# A minibinder for an oxalate-binding protein from the PVC group

Target sequence: MKLIKINEVPEKGVSHNAKLRKRELISCGELGPVTTYSRAVFPPGEKAGAHAHADVAEVFTILSGAGEIRINDVAYVLAAGTTVVVEPGEVHEIINTGTADLVISYFGVLVPFENDSLNRWNVSK

Starting binder sequence: SRVLVFDFENMTDEQLLEFAKFFSEAYREARKNGLSFAEFAEEFTREFEKRFPNNDIEYRFFRS

Backbone model:
């Protein structure tokens, strides 16, 4: 198990909103099938714009603060301790609806066949 | 669309990383075997409670 001190990992901007701060704690290949593992901070009122990932499920855990995630235009309330799974292809958007920073840990799971054009879940369902 | 909601109260960063590994392995295996998300979630909640007995899980099923 890699020991990680979050405050020692450099912050990066998020492509959907430069005001969001992200620290990538685990890179692809370091923790089994986890793609990346990151912690992000959303200042009050900030959001990551709506988007979808075709070949990755994303798992978001709320560490502190309050907010909302929209998945395919359905809103779900986020509170500290909540974990949400967004499946490949689902359009999602996270919004800090509170007055304190929304702090989230999240990681991706690469679908086993996503390195080529075949994806059983995208084709069959 | 489907949402798992569970309480990670008192989990350390190390335990959250262990959860990430555990979840990712289970989820990939379920997809490889053709399980629906509902089937995966049902199995995962049982295995989660064994692995993390001090943390509750509330599985929620939302249809779009």
């Amino acid at each position: 198990m890699k020991l990680i001190k979050i405050n020692e990992v450099p912050e990066k901007g998020v492509s959907h909103n430069a005001k969001l701060r992200k620290r990538e704690l685990i890179s692809c290949g370091e923790l089994g099938p986890v793609t990346t593992y990151s912690r992000a901070v959303f200042p009050p009122g900030e959001k990551a714009g709506a988007h979808a990932h075709a070949d990755v499920a994303e798992v978001f855990t709320i560490l502190s603060g309050a907010g909302e995630i929209r998945i395919n235009d359905v809103a779900y309330v986020l509170a500290a301790g909540t974990t949400v799974v967004v499946e490949p292809g689902e359009v999602h958007e996270i919004i800090n609806t509170g007055t304190a920073d929304l702090v989230i840990s999240y990681f991706g799971v690469l679908v086993p066949f996503e390195n080529d054009s075949l994806n059983r879940w995208n084709v069959s369902k | 669309s489907r949402v798992l909601v569970f309480d990670f109260e008192n989990m350390t960063d190390e335990q959250l990383l262990e959860f990430a590994k555990f979840f990712s392995e289970a989820y990939r295996e379920a997809r490889k075997n053709g399980l629906s998300f509902a089937e995966f979630a049902e199995e995962f909640t049982r295995e989660f409670e064994k692995r993390f007995p001090n943390n509750d899980i509330e599985y929620r099923f939302f249809r779009s």

The site on this oxalate-binding protein is a largely hydrophobic sheet surface that includes target Val59, Val85 and Phe107. The binder's first helix lies across it, while its first strand runs beside target Thr83 and Val84. Target Glu87 and Trp121 meet the end of that helix.

All structures and outcomes here are computed predictions, plausible but not verified by measurement. Each round mutates the baseline, the best binder so far. Target residues are labelled as such, and all others belong to the binder.

## Round 1

The mutations are Ser1 to Lys, Leu4 to Tyr, Phe6 to Val and Arg31 to Met. Phe6 rests on target Thr83 and Arg31 on target Val111 and Trp121, while the other two only graze the surface. In silico, this set should lower affinity. The variant has no reliable placement, so lost packing at positions 6 and 31 is only a possible cause.

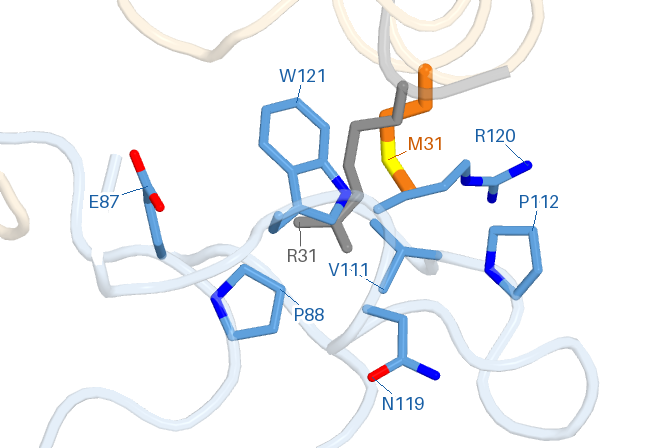
Arg31 to Met near target Val111 and Trp121, with the old side chain gray, the new one orange and target residues blue. In every panel, a dashed line is a polar contact in that particular model; some don't hold up in repeat predictions, and the text doesn't count them.

## Round 2

This round combines Val5 to Phe, Asp7 to His, Ala20 to Val and Ser36 to Thr. Val5 brushes target Thr82 and Thr83, Ala20 sits against target Tyr37 and Phe107, and the others lack steady contacts. The variant is predicted to outperform the baseline, and all four mutations carry forward.

Phe5 covers target Tyr76, Thr82 and Val84, His7 meets target Gly81, and Val20 adds target Val34. Leu4 and Phe6 gain backbone hydrogen bonds with target Val85 and Thr83. Fuller packing and strand pairing probably help, though no single mutation can be credited.

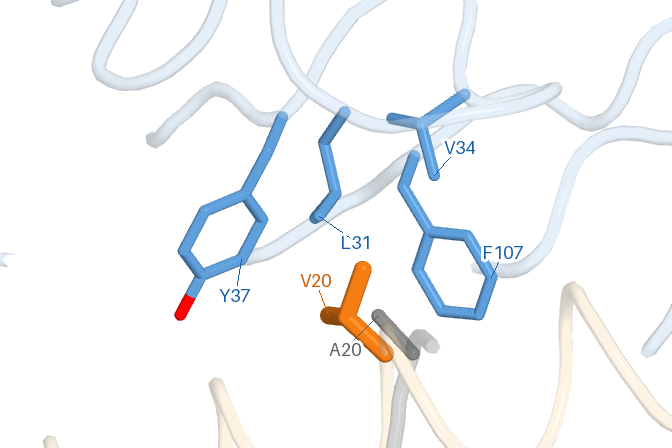
Ala20 to Val among target Val34, Tyr37 and Phe107.

## Round 3

The binder receives Phe5 to Met, His7 to Asp, Val20 to Ala and Ile57 to Leu. The first three hold the contacts just described, and loop residue Ile57 has none. The expected outcome for binding is a decline.

Met5 gives up target Thr82, which Asp7 now hydrogen-bonds, and Ala20 falls short of target Val34. Thinner packing under the helix may contribute.

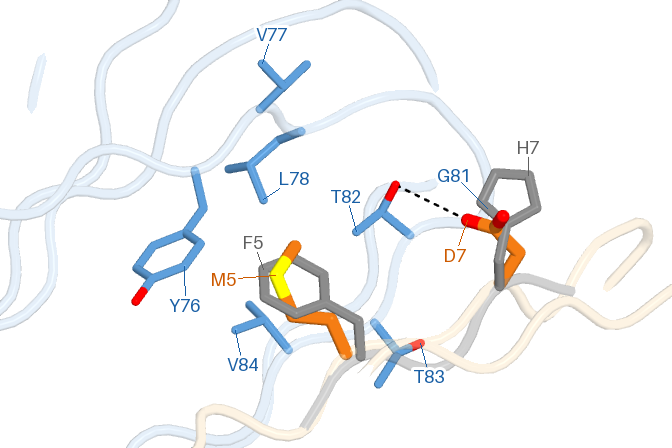
Phe5 to Met and His7 to Asp beside target Tyr76, Gly81 and Thr82.

## Round 4

The set is His7 to Thr, Leu16 to Asn, Phe23 to Tyr and Arg28 to Asn. Within the helix, Phe23 covers target Val59, Val85, Phe107 and Val109, and Arg28 lies against target Pro33 and Pro112. Modelled binding is far weaker than in the baseline, with no dependable pose. One plausible cost is burying a tyrosine hydroxyl among nonpolar side chains.

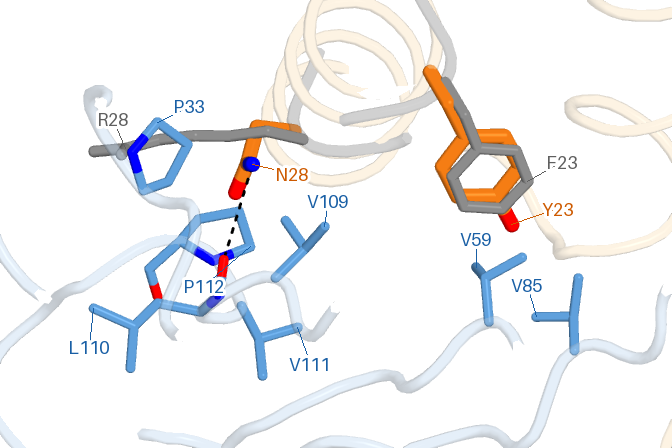
Phe23 to Tyr and Arg28 to Asn with target Pro33, Val59, Val85 and Pro112.

## Round 5

The mutations are Leu16 to Gln, Lys32 to Arg and Ile57 to Leu. Leu16 skims the area around target Arg39, Lys32 grazes target Pro112, and Ile57 has no partner. Computationally, these should leave affinity about the same, and the baseline stays.

Gln16 hydrogen-bonds target Arg39, Arg32 meets target Phe113, and the strand pairing slips by two residues. The gains and losses may cancel.

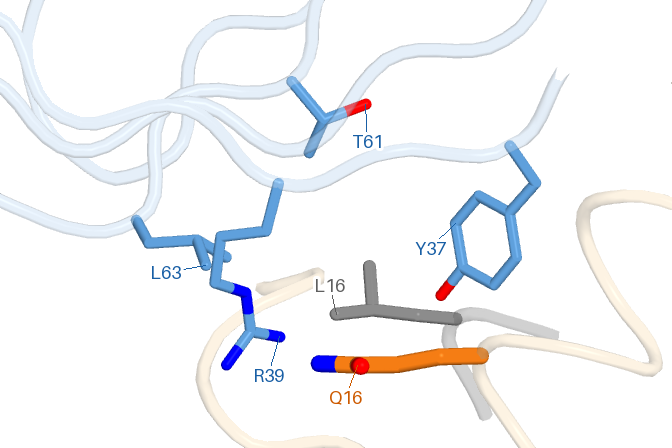
Leu16 to Gln near target Tyr37, Arg39, Thr61 and Leu63.

## Round 6

This round combines Phe8 to Thr, Lys21 to Val and Phe62 to Trp. Phe8 leans on target Thr83, Lys21 on target Met1 and Leu31, and Phe62 on target Tyr76. The variant is predicted to underperform the baseline.

Thr8 hydrogen-bonds target Gly81 and Thr83, Val21 keeps only target Leu31, and Trp62 retains its partner. The polar bonds apparently do not repay the lost packing and Leu4's lost backbone bond.

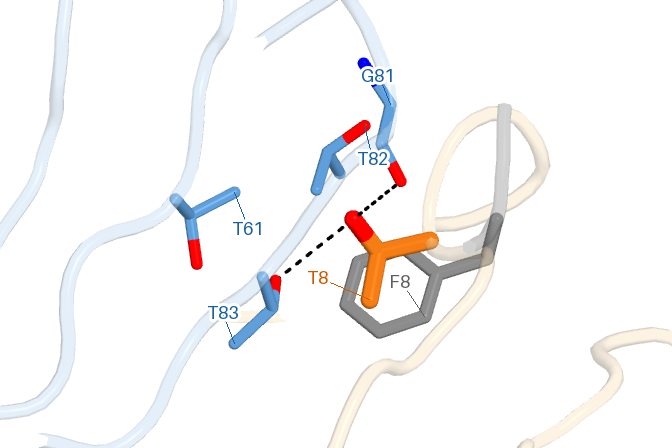
Phe8 to Thr beside target Thr61, Gly81 and Thr83.

## Round 7

The binder receives Asp13 to Leu, Phe23 to Met, Arg28 to Pro and Phe37 to Met. Asp13 forms a salt bridge with target Arg39, Phe23 and Phe37 share target Val85, and Arg28 touches target Pro33 and Pro112. The computed outcome is a steep decline in binding, and no trustworthy complex emerges. Proline may distort the helix, and leucine cannot form the salt bridge.

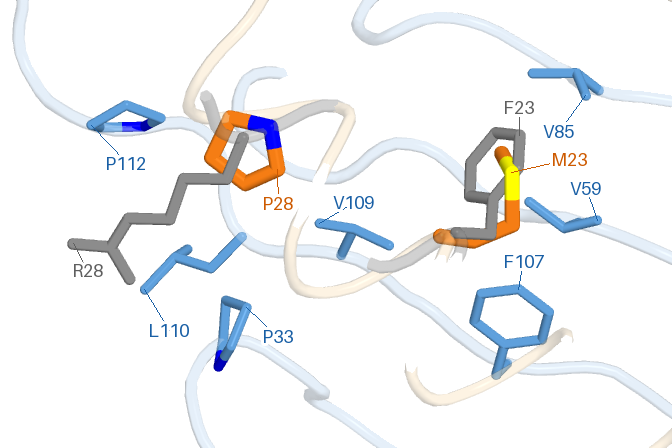
Phe23 to Met and Arg28 to Pro near target Pro33, Val59 and Phe107.

## Round 8

The set is Arg2 to Lys, Phe5 to Met and His7 to Met. Arg2 just reaches target Glu90, Phe5 covers target Tyr76, Thr82 and Val84, and His7 touches target Gly81. Predicted binding is much weaker than in the baseline. The variant cannot be placed with confidence, so its contacts offer no explanation.

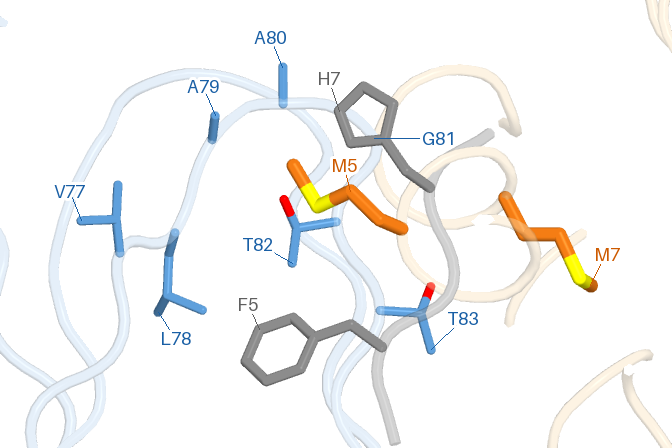
Phe5 to Met and His7 to Met along target Gly81, Thr82 and Thr83.

## Round 9

The mutations are Phe8 to Asn, Val20 to Tyr and Lys21 to Met. Phe8 engages target Gly81 and Thr83; Val20, target Val34, Tyr37 and Phe107; and Lys21, target Met1 and Leu31. In silico, affinity should fall.

Tyr20 leaves target Val34 and hydrogen-bonds target Thr61 and Ser105. Asn8 disengages, and Met21 keeps only target Leu31. Val3 and Phe5 also leave target Tyr76, so a loosened strand may outweigh the new bonds.

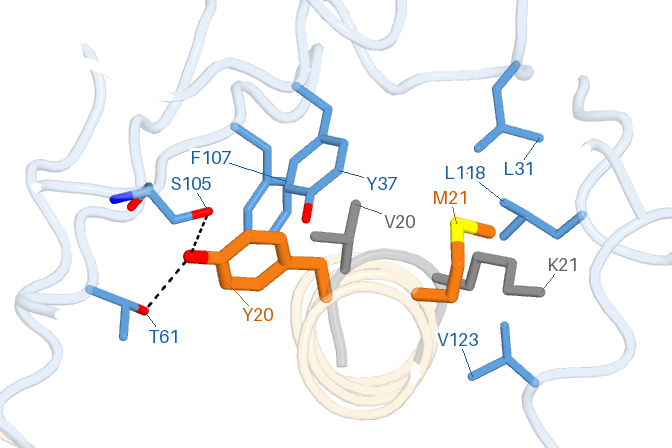
Val20 to Tyr and Lys21 to Met with target Leu31, Tyr37, Thr61 and Ser105.

## Round 10

This round combines Ser1 to Asp, Leu4 to Tyr, Phe19 to Tyr and Arg31 to Ala. Ser1 is peripheral, Leu4 pairs with target Val85, Phe19 touches target Thr83 and Phe107, and Arg31 forms a salt bridge with target Glu87. The variant is predicted to fall far behind the baseline.

Tyr4 pairs with target Thr83 instead, Tyr19 keeps only target Phe107, and Ala31 scarcely reaches the surface. The displaced strand and missing salt bridge are both likely costs.

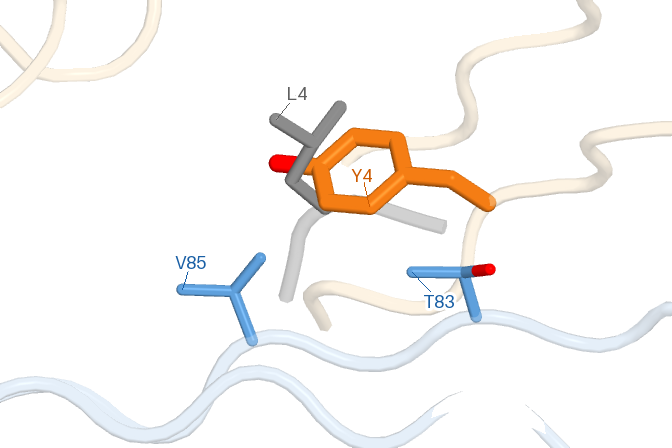
Leu4 to Tyr beside target Thr83 and Val85.

## Round 11

The binder receives Phe6 to Ser, Lys21 to Glu and Phe23 to Leu. Phe6 lies on target Thr83, Lys21 on target Met1 and Leu31, and Phe23 on the patch around target Val59. The expected outcome is a large loss of binding, with no convincing pose. Removing two aromatic rings probably leaves the interface underfilled.

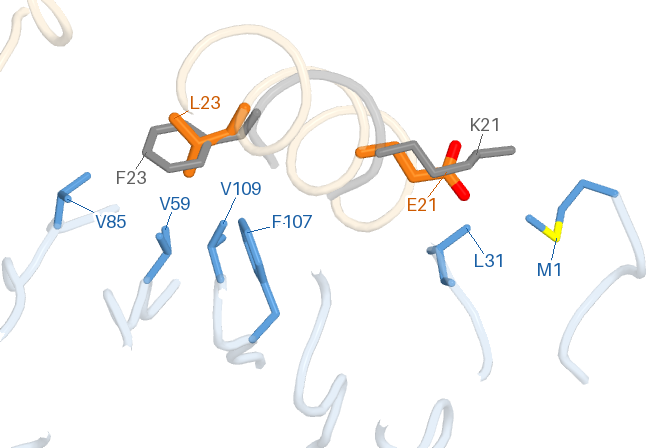
Phe23 to Leu and Lys21 to Glu near target Leu31, Val59 and Phe107.

## Round 12

The set is Arg2 to Asp, Phe5 to Met and Phe37 to Leu. Arg2 grazes target Glu90, Phe5 covers target Tyr76, Thr82 and Val84, and Phe37, in the second helix, touches target Val85 and Glu87. Modelled binding is far stronger than in the baseline, and all three mutations carry forward.

Asp2 has no steady partner, Met5 keeps target Tyr76 and Val84, and Leu37 settles against target Trp121. Phe6 adds target Val85, and His7 hydrogen-bonds the backbone of target Gly81. Since Met5 also appears in two losing sets, the gain probably depends on Leu37, Asp2 or the combination.

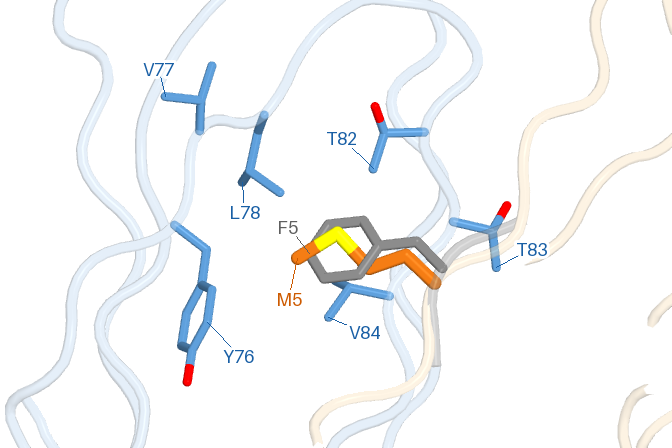
Phe5 to Met beside target Tyr76, Thr82 and Val84.

## Round 13

The mutations His7 to Asp, Val20 to Ala and Thr36 to Ser restore starting residues. His7 bonds to target Gly81, Val20 touches target Val34, Tyr37 and Phe107, and Thr36 meets target Asn122. By computation, affinity should drop sharply.

The binder shifts, Asp7 lacks the hydrogen bond, Ala20 misses target Val34, and Ser36 disengages. Together with round 3, this suggests that His7, Val20 or both help seat the binder.

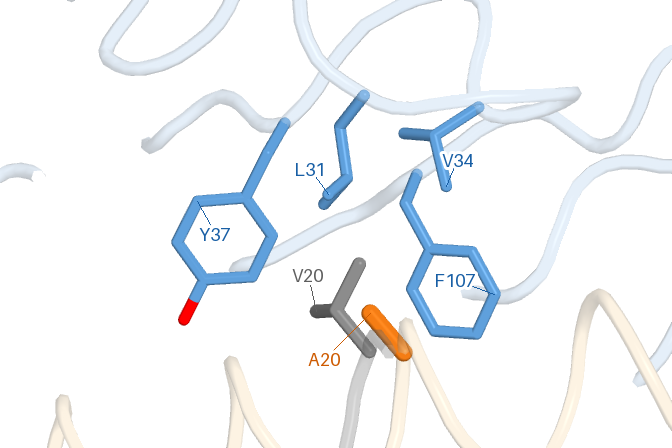
Val20 to Ala among target Val34, Tyr37 and Phe107.

## Round 14

This round combines Met5 to His, Ser24 to Ala and Leu35 to Ile. Met5 spans target Tyr76 and Val84, Ser24 touches target Val109, and Leu35 shares a backbone hydrogen bond with target Asn122. The variant is predicted to trail the baseline.

Ala24 preserves its contact, but His5 loses target Tyr76 and Ile35 detaches. Histidine may be too polar here, and isoleucine's branching may disturb the loop.

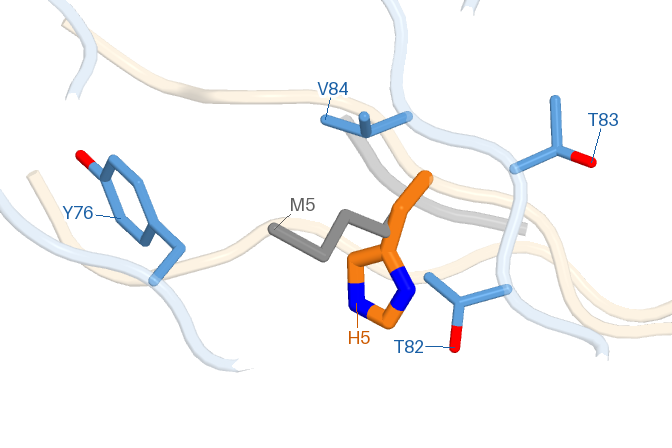
Met5 to His near target Tyr76 and Val84.

## Round 15

The binder receives Leu17 to Ile, Tyr27 to His and Leu35 to Glu. Leu17 touches target Tyr37, and Leu35 pairs with target Asn122. Tyr27 sits among target Ala57, Val111 and Trp121 and hydrogen-bonds target Glu87. The computed outcome for binding is a decline.

Ile17 adds target Ile4, while His27 and Glu35 engage only target Trp121. Histidine is probably too short to replace tyrosine's packing and hydrogen bond.

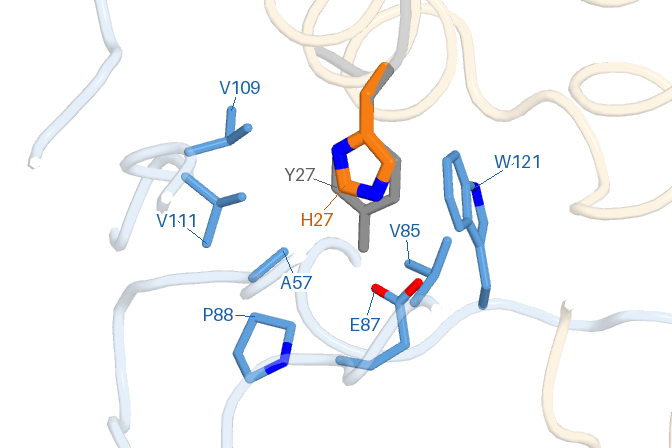
Tyr27 to His among target Ala57, Glu87, Val111 and Trp121.

## Round 16

The set is Met5 to Tyr, Phe23 to Leu and Gly34 to Glu. Met5 touches target Tyr76 and Val84, Phe23 covers target Val59, Val85 and Phe107, and Gly34's backbone bonds to target Asn122. Predicted binding is far weaker than in the baseline, and the placement is uncertain. A shrunken anchor at 23 or a less flexible loop could be responsible.

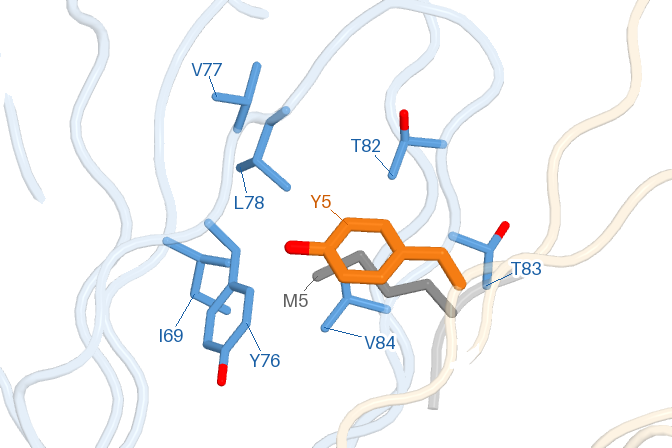
Met5 to Tyr near target Ile69, Tyr76 and Val84.

## Round 17

The mutations are Arg28 to Met, Leu35 to Ala, Thr36 to Ser and Leu37 to Phe. Arg28 lies along target Pro33, Val109 and Pro112 and hydrogen-bonds the backbone of target Leu110. The others hold target Trp121 or Asn122. In silico, affinity should fall substantially.

Met28 keeps only target Pro33, Ala35 and Ser36 let go, and Phe37 returns to target Val85 and Glu87. Releasing the target's C-terminal region likely explains much of the loss.

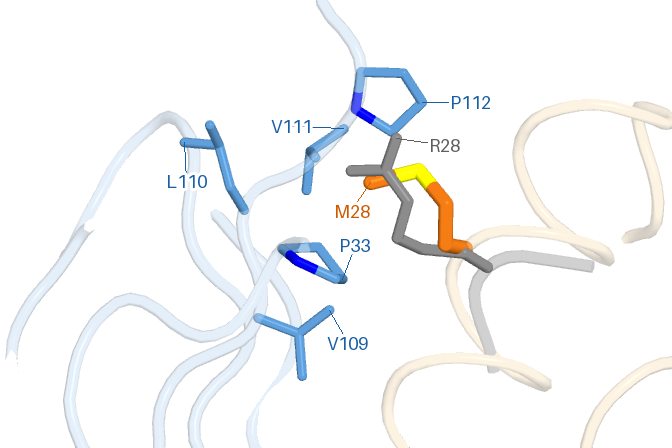
Arg28 to Met beside target Pro33, Leu110 and Pro112.

## Round 18

This round combines Phe6 to Asn, Asp13 to Lys, Arg28 to Val and Ala30 to Phe. Their respective partners include target Thr83, Arg39, Leu110 and Trp121. The variant is predicted to do far worse than the baseline and finds no reliable pose. Repulsion between Lys13 and target Arg39 is one of several possible causes.

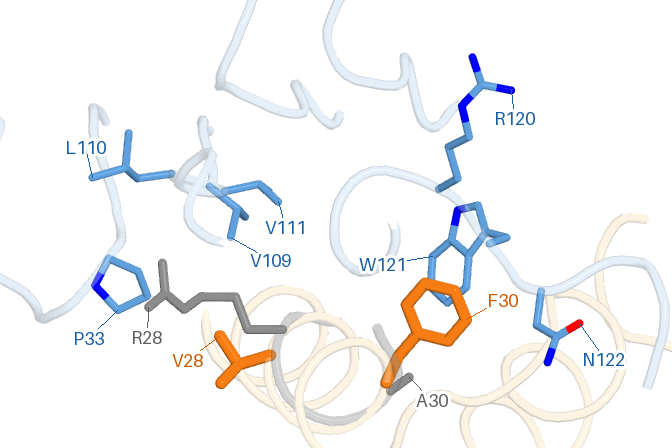
Arg28 to Val and Ala30 to Phe near target Pro33, Leu110 and Trp121.

## Round 19

The binder receives Glu9 to Met, Leu16 to Tyr and Arg31 to Ile. Glu9 and Leu16 make only glancing contacts. Arg31 rests on target Val111 and Trp121, pairs with target Glu87 and bonds to the backbone of target Asn119. The expected outcome is reduced binding.

Met9 has no partner, Tyr16 gains packing and a hydrogen bond to target Thr61, and Ile31 keeps only target Val111. Losing arginine's polar interactions probably outweighs that gain.

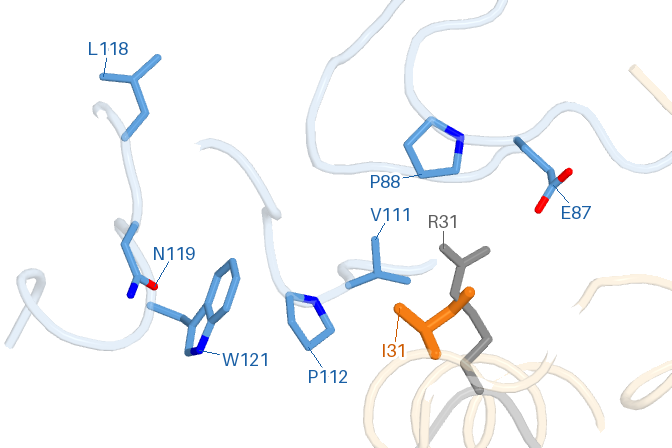
Arg31 to Ile near target Glu87, Val111, Asn119 and Trp121.

## The resulting design and what the target wants

The best design comes from round 12 and is predicted to bind far better than the start. It carries Arg2 to Asp, Val5 to Met, Asp7 to His, Ala20 to Val, Ser36 to Thr and Phe37 to Leu.

Final binder sequence: SDVLMFHFENMTDEQLLEFVKFFSEAYREARKNGLTLAEFAEEFTREFEKRFPNNDIEYRFFRS

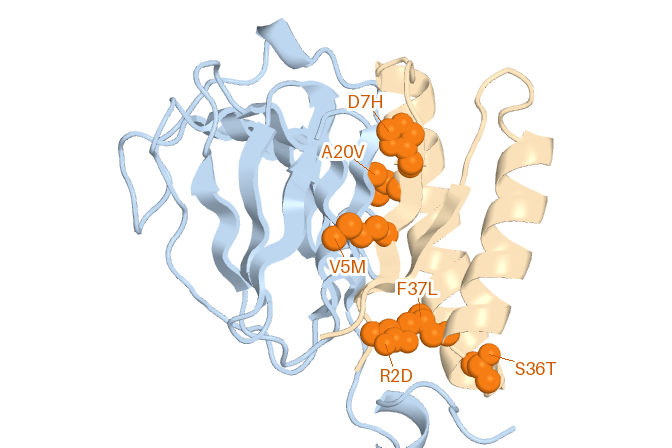
The final complex, with the target pale blue, the binder pale orange and side chains that differ from the start as orange spheres.

The predictions favor a strand whose residues 4, 6 and 8 pair with the backbone of target Val85, Thr83 and Gly81. It carries phenylalanines at 6 and 8, histidine at 7 and a nonpolar side chain at 5 that reaches target Tyr76.

On the helix, they favor compact, hydrophobic Val20 and aromatic Phe23 around target Phe107. Polar partners border this core: Asp13 for target Arg39, Tyr27 and Arg31 for target Glu87, and Arg28 for the backbone of target Leu110. Gly34 through Leu37 hold target Trp121 and Asn122.

The predictions disfavor replacing Phe6, Phe23 or Arg28, placing small polar residues at 8, or removing the charge at 31. Because mutations always come in groups here, each single-position preference remains an inference.